# Mutating a minibinder against a bacterial HPt domain-containing protein

Target sequence: MTIKECYEAMGADYQNVLNRFPNEAFIKKFVLKFLDDNSYANLKEAIAAGNVEEAFRAAHTLKGVCLNLGFDNLYKASSAITEIFRAGELAGAEEAFEEVEKQYNITVNAIKAM

Starting binder, 64 residues: RPPPSEAEIQRLVSQLVAFARKVNAEERIPTDEAGLARFRRVLLDRFRRDADAPYGMRALHALV

The predicted pose of the binder on its target:
């Protein structure tokens, strides 16, 4: 699966990504770095531990990572849950986390199929 | 946690440009100097306007 097909599979705008980076080789190397990112795992662990401060930090980090990579759907999901945690609300985040998990799995599966 | 300083923004952008040169060399892609200058300007503008961008870039195991 090409890098273009990878972005299409995750529901993102590959042309917009191409406009921001020097070439496809750069984009492929950069996207592969996401597989080493720990912010999703940290988010999941923080929620399980009931630690809203760590959950906020992890969600905010994931949002910023997705912003840089152009992962539009995971960016939207992580942005939404970041705002819930910013308000200090762990208990209200369950549906938002389900969306983060869904988009994370879609995104990671697309990258791995490359 | 404090927002990135201008010095940190410059460093992150320079590291990304350096990574782009490294990738070009590894893939035997001739470096387009005008293209990299444009990439640097786009990155600086973006990192100065949106603190989430350089913040997230730190987390990407920063640039390599």
């Amino acid at each position: 699966m090409t890098i273009k097909e990878c972005y299409e599979a995750m529901g993102a705008d590959y042309q917009n990504v191409l406009n921001r980076f020097p070439n496809e080789a750069f984009i492929k190397k950069f996207v592969l770095k996401f597989l080493d990112d720990n912010s999703y795992a940290n988010l999941k662990e923080a929620i399980a531990a009931g630690n809203v401060e760590e959950a906020f930090r992890a969600a905010h980090t994931l949002k910023g990572v997705c912003l840089n990579l152009g992962f539009d759907n995971l960016y939207k999901a992580s942005s939404a849950i970041t705002e819930i945690f910013r308000a200090g609300e762990l208990a209200g985040a369950e549906e938002a986390f389900e969306e983060v998990e869904k988009q994370y799995n879609i995104t990671v599966n697309a990258i791995k199929a490359m | 946690r404090p927002p990135p300083s201008e010095a940190e923004i410059q460093r992150l952008v320079s590291q990304l440009v350096a990574f782009a040169r490294k990738v070009n060399a590894e893939e035997r892609i001739p470096t387009d100097e005008a293209g990299l200058a444009r990439f640097r300007r786009v990155l600086l503008d973006r990192f100065r306007r949106d603190a989430d961008a350089p913040y997230g870039m730190r987390a990407l195991h920063a640039l390599v």

The site on this HPt domain-containing protein was mostly helical. Target residues Phe21, Phe26, Phe30, Val65 and Leu69 offered a hydrophobic surface, with Arg20, Lys29, His60, Thr61, Lys63 and Asn68 supplying polar and charged groups. All three binder helices reached the site.

Every structure was modelled, and every effect on binding was computed from those models rather than measured. Each candidate was built on the best design so far, called the baseline, and compared with it.

## The target's aromatic surface and its polar borders

F19I+D52E likely made the binder looser than the starting design, according to the prediction. In helix 1, Ile19 touched target Phe30 as well as Phe26. In helix 3, the longer Glu52 kept the hydrogen bond to target His60 and the salt bridge to Lys63, and added a bridge to Arg86. However, binder Glu27 lost its bridge to target Lys29, and binder Tyr55 left target His60, which may have outweighed the gains.

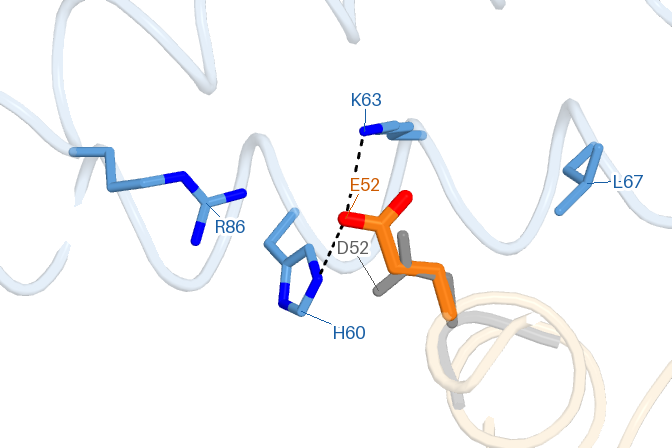
D52E, with the old side chain gray, the new one orange, and target His60, Lys63, Leu67 and Arg86 blue. Here and below, any dashes link polar atoms that lie close in one sampled model; a bond that most other predictions lack is treated as absent in the text.

Introducing L16K+R46T sharply lowered predicted affinity. Binder Leu16 had rested against target Phe30, while Arg46 in helix 2 had hydrogen-bonded to the backbone of target Leu67. The candidate could not be placed reliably. A charged lysine facing an aromatic ring was one plausible cause.

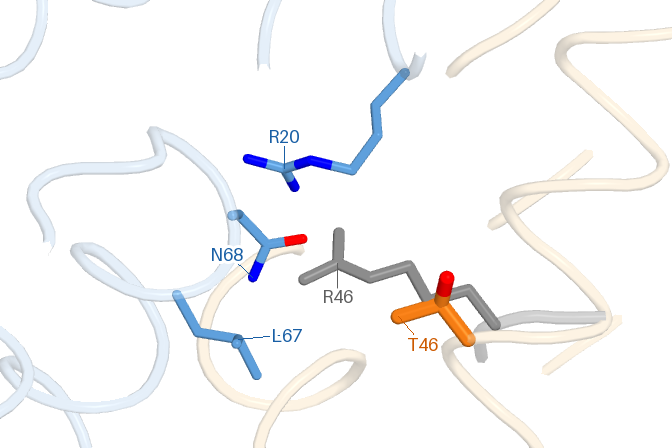
R46T beside target Arg20, Leu67 and Asn68.

## Around target Arg20, Leu67 and Asn68

According to the model, R46Y+M57L likely diminished binding. Tyr46 removed a positive charge near target Arg20, lay against Arg20, Leu67 and Asn68, and kept the backbone hydrogen bond. In helix 3, however, Leu57 only grazed target Asn68, where methionine had contacted both Asn68 and Phe30. That loss may have masked a useful ring at position 46.

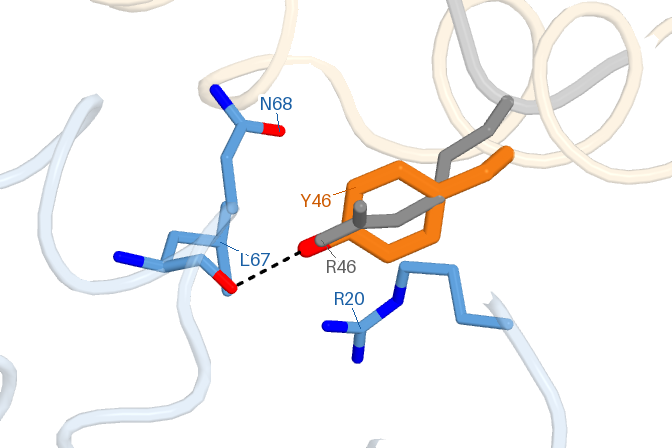
R46Y with target Arg20, Leu67 and Asn68.

With R1S+R46F in the binder, predicted affinity rose substantially. Ser1 made no lasting contact but removed a like charge near target Arg57. Phe46 removed another near target Arg20 and settled against Arg20, Leu67 and Asn68, while binder Met57 gained contact with target Phe21. Less repulsion and better packing probably outweighed the loss of binder Glu27's salt bridge, although neither mutation was tested alone. This candidate became the baseline.

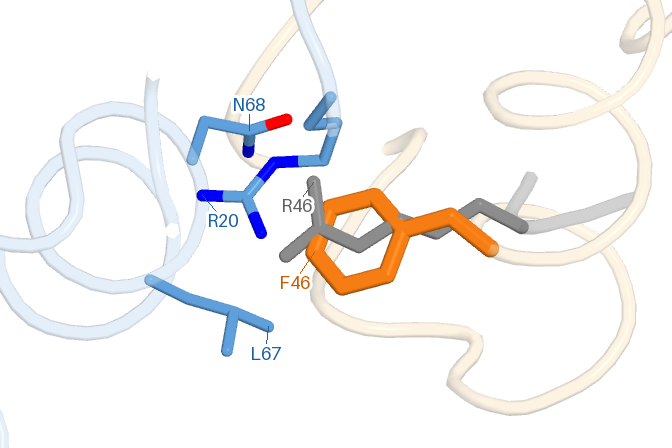
R46F with target Arg20, Leu67 and Asn68.

R38M+A53T was predicted to make a much looser binder than the new baseline. Arg38 in helix 2 had only brushed target Asn19, and methionine found no steady partner. Thr53 in helix 3 preserved alanine's backbone hydrogen bond to target Asn68. Binder Met57 lost target Phe21, while binder Glu27 regained its bridge. These contacts did not explain so large a drop.

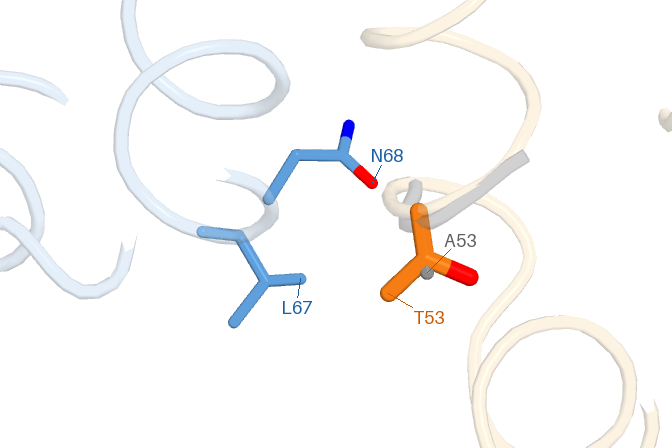
A53T near target Leu67 and Asn68.

Introducing A20G+F46L greatly lowered computed affinity. Gly20 gave up most of alanine's contact with target Phe26 and may have destabilized helix 1. Leu46 still reached target Arg20 but no longer Leu67 or Asn68, suggesting that it could not cover the same surface as a flat ring.

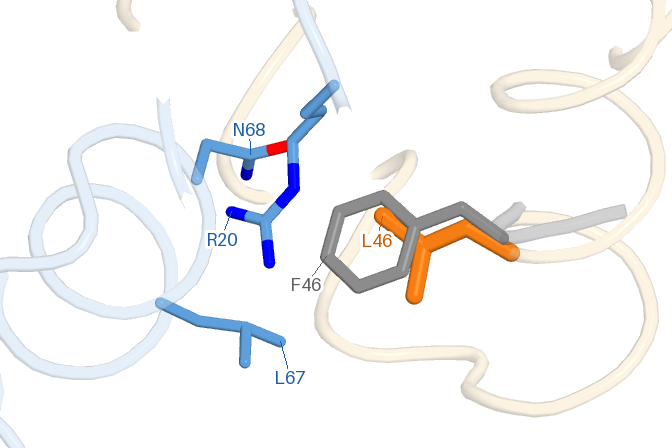
F46L beside target Arg20, Leu67 and Asn68.

The model indicated that L43D+F46D likely diminished binding severely, and it gave no dependable arrangement for the complex. Binder Leu43 had lightly touched target Arg20 and Phe21. Although acids might seem suitable partners for Arg20, both aspartates removed hydrophobic surface from helix 2, including the ring at position 46, and were probably costly to bury.

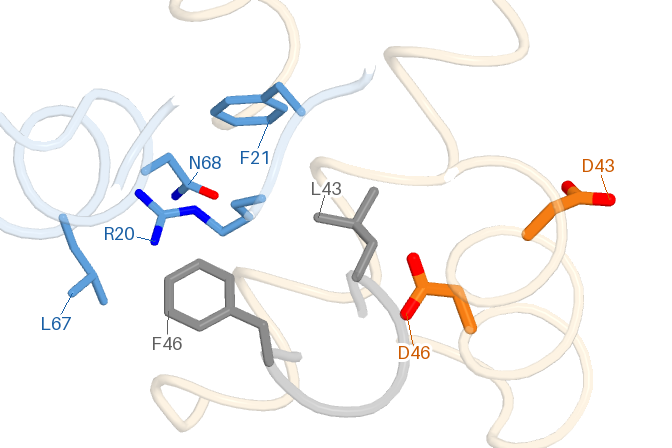
L43D+F46D laid onto the baseline pose, with target Arg20, Phe21, Leu67 and Asn68.

## Along the three binder helices

When F19V+A59K went into the binder, predicted affinity rose. The smaller Val19 kept contact with target Phe26 and Phe30 while giving up Lys29. Lys59 in helix 3 leaned on target Thr61, which alanine had scarcely reached. Binder Leu16 also gained target Phe26, and binder Val64 gained target Lys29, so the helices may have seated more closely. Both mutations were carried into the baseline, their separate contributions unresolved.

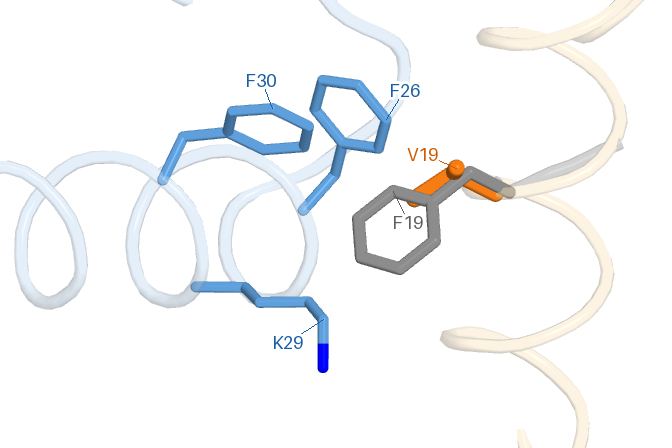
F19V with target Phe26, Lys29 and Phe30.

R38H+L63F likely made the binder looser than that baseline in the model. His38 lost the hydrogen bond that arginine now made to the backbone of target Asn19. At the end of helix 3, Leu63 had lain against target Lys33 and Asp37, whereas phenylalanine held no stable contact. The recent gains at binder Leu16 and Val64 also disappeared.

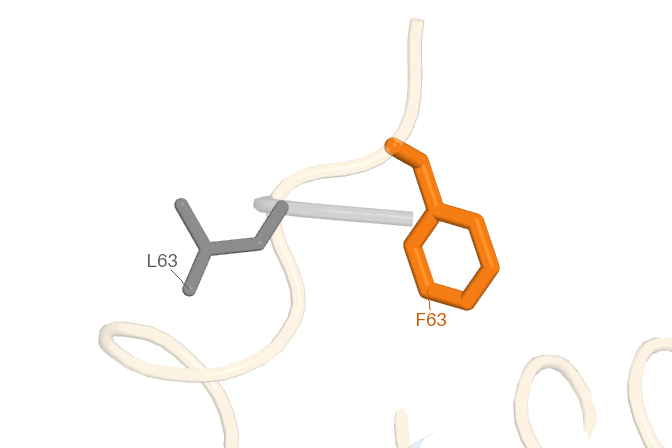
L63F, with the old binder laid onto the new pose and no target residue close enough to draw.

Introducing F39W+G56R lowered expected affinity steeply and left the binding geometry uncertain. Phe39 in helix 2 had nestled among target Arg20, Phe21, Pro22 and Phe26. Gly56 in helix 3 had skimmed target Gly64, Val65 and Asn68. Either larger side chain could have crowded the interface.

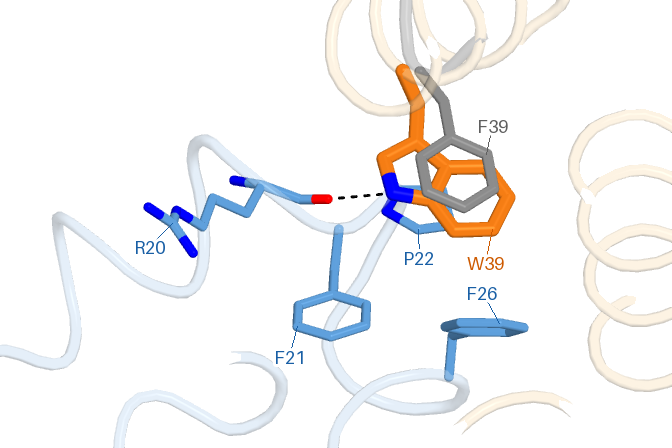
F39W with target Arg20, Phe21, Pro22 and Phe26.

By the model's account, A53S+G56Y likely diminished binding greatly. Ser53 added a hydrogen bond to target Asn68, and Tyr56 contacted target His60, Thr61 and Gly64, hydrogen-bonding to the histidine. Meanwhile, binder Asp52 lost its salt bridge to target Lys63, and binder Tyr55 and Leu16 lost target His60 and Phe26, respectively. The new contacts appeared to displace more useful ones.

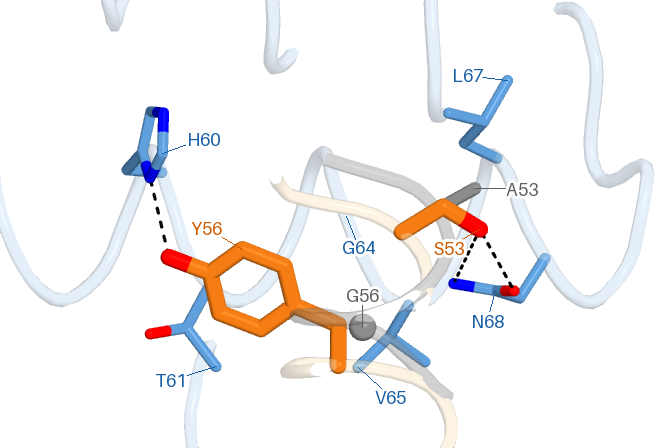
A53S+G56Y with target His60, Thr61, Gly64, Val65, Leu67 and Asn68.

With F39V+A53H in place, computed affinity fell sharply, and no trustworthy pose emerged. Valine was probably too short to span the target surface from Arg20 to Phe26 as phenylalanine had. Histidine may also have been too bulky where the binder backbone bonded to target Asn68.

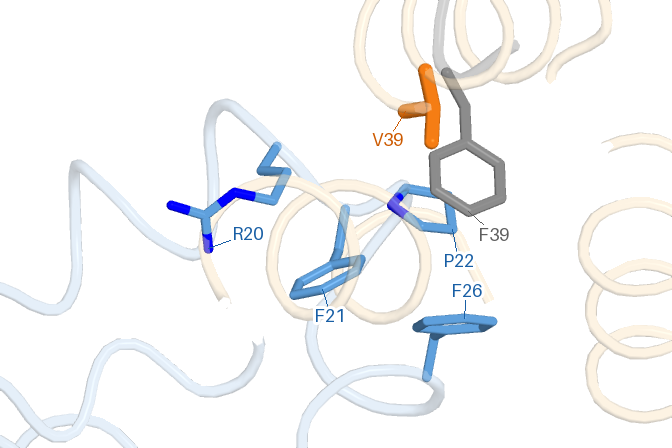
F39V laid onto the baseline pose, with target Arg20, Phe21, Pro22 and Phe26.

G56M+L63I was predicted to give a far looser binder than the baseline. Met56 pressed against target His60, Thr61 and Gly64, while neighboring binder Tyr55 lost its His60 contact and Thr61 hydrogen bond. Ile63 retained target Lys33 but not Asp37. As with tyrosine, a large residue at position 56 seemed to compete with Tyr55.

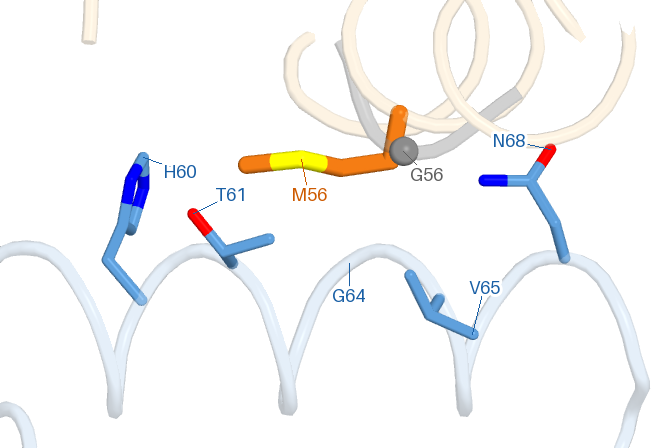
G56M with target His60, Thr61, Gly64, Val65 and Asn68.

Introducing N24D+F39L lowered modelled affinity. Asp24 in helix 1 preserved the hydrogen bond to target Asn23. Leu39 kept target Phe21 and Pro22 but lost Arg20 and Phe26. This reduced coverage was a plausible cause, even though binder Leu43 gained target Phe21, but the added charge could also have mattered.

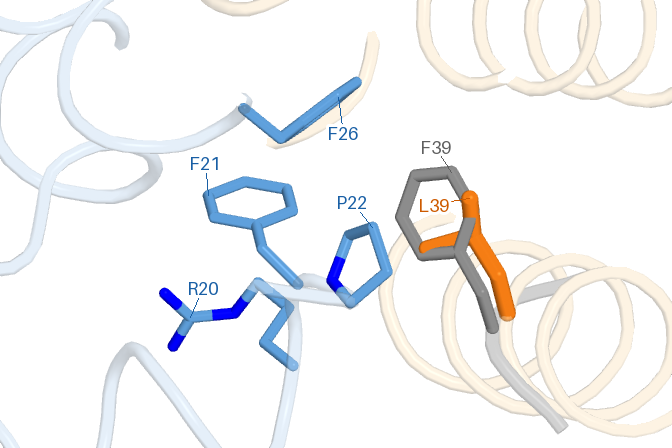
F39L with target Arg20, Phe21, Pro22 and Phe26.

The model suggested that V19F+F46R, which restored two starting residues, likely diminished binding. Phe19 touched target Phe26 and Phe30 as valine had, but binder Leu16 and Val64 lost target Phe26 and Lys29, respectively. Arg46 hydrogen-bonded to target Asn68, yet gave up packing against Leu67 and Asn68 and returned a positive charge beside Arg20. The result supported Val19 and Phe46 as a pair.

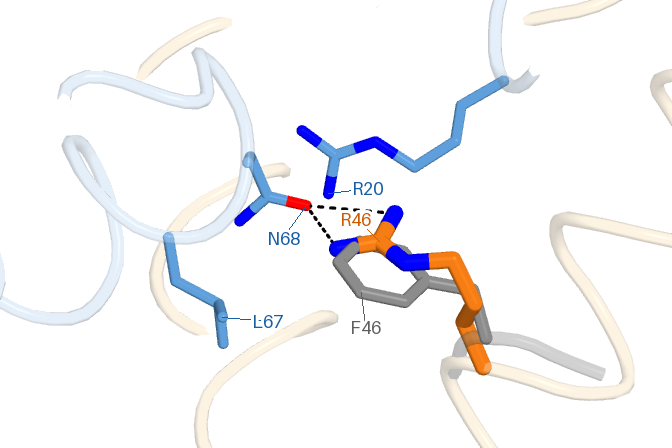
F46R beside target Arg20, Leu67 and Asn68.

When A53V+K59H went in, predicted affinity fell markedly. Val53 kept its backbone bond and added contact with target Leu67, while His59 touched target Val65 as well as Thr61. However, binder Phe46 lost target Leu67 and Asn68, perhaps because the branched valine intruded on that surface.

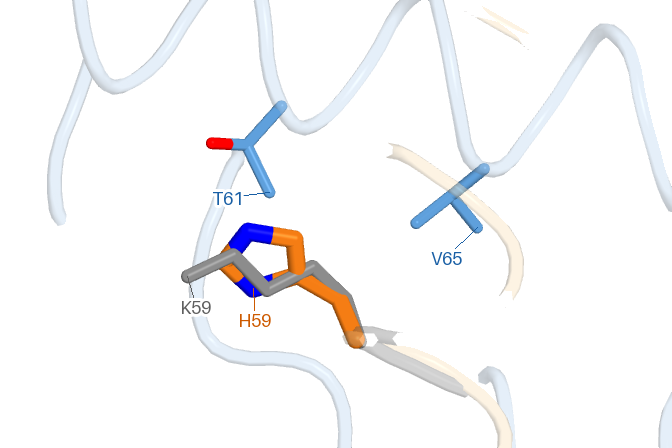
K59H with target Thr61 and Val65.

L16F+L60H likely made the binder far looser than the baseline, according to the model, which could not settle on a placement. Leu16 had contacted target Phe26 and Phe30, and Leu60 in helix 3 had covered target Phe30, Val65 and Leu69. Extra bulk at position 16 or polarity at position 60 could have disrupted this hydrophobic cluster.

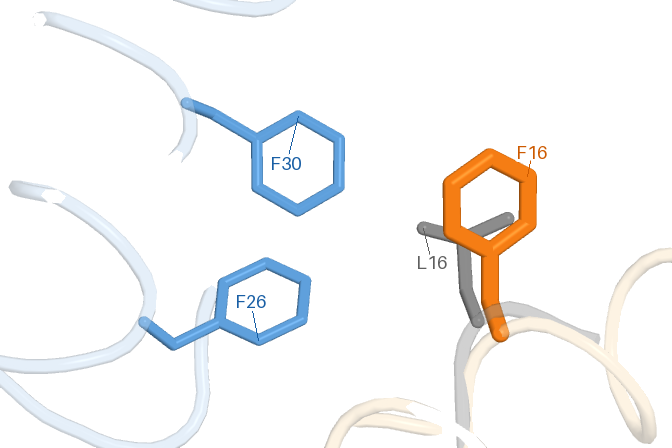
L16F laid onto the baseline pose, with target Phe26 and Phe30.

## The whole interface

The best design carried R1S+F19V+R46F+A59K. It was predicted to bind far better than the start, and its interface was modelled with confidence.

Final sequence: SPPPSEAEIQRLVSQLVAVARKVNAEERIPTDEAGLARFRRVLLDFFRRDADAPYGMRKLHALV

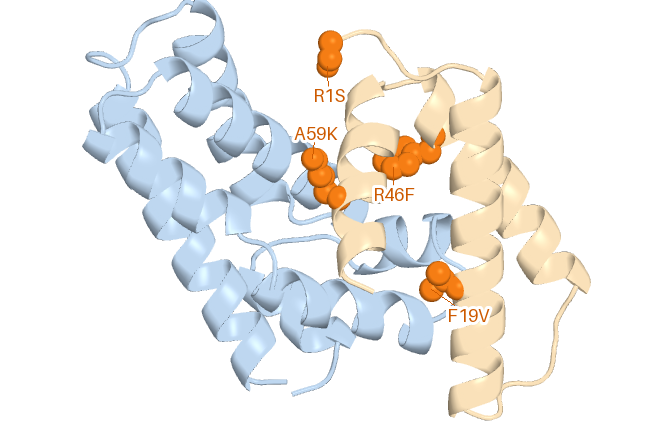
The final complex, with the target pale blue, the binder pale orange, and the side chains changed by R1S+F19V+R46F+A59K as orange spheres.

Because mutations came in pairs, preferences at single positions remained inferences. The predictions favored aliphatic binder residues on the target's hydrophobic surface: Leu16, Val19 and Ala20 around Phe26 and Phe30, Met57 at Phe21, and Leu60 across Phe30, Val65 and Leu69. They favored phenylalanine at binder positions 39 and 46, both against target Arg20, and small residues, Ala53 and Gly56, near target Asn68 and Gly64. Around these, binder Arg38, Asp52 and Tyr55 supplied polar bonds, while Lys59 and Leu63 extended the packing.

The predictions disfavored candidates with charged or nonaromatic residues at binder position 46, polar residues at 16 or 60, a differently sized residue at 39, or added bulk at 53 or 56. Extra contacts were not enough: several candidates gained them while displacing existing ones and were predicted to bind more weakly.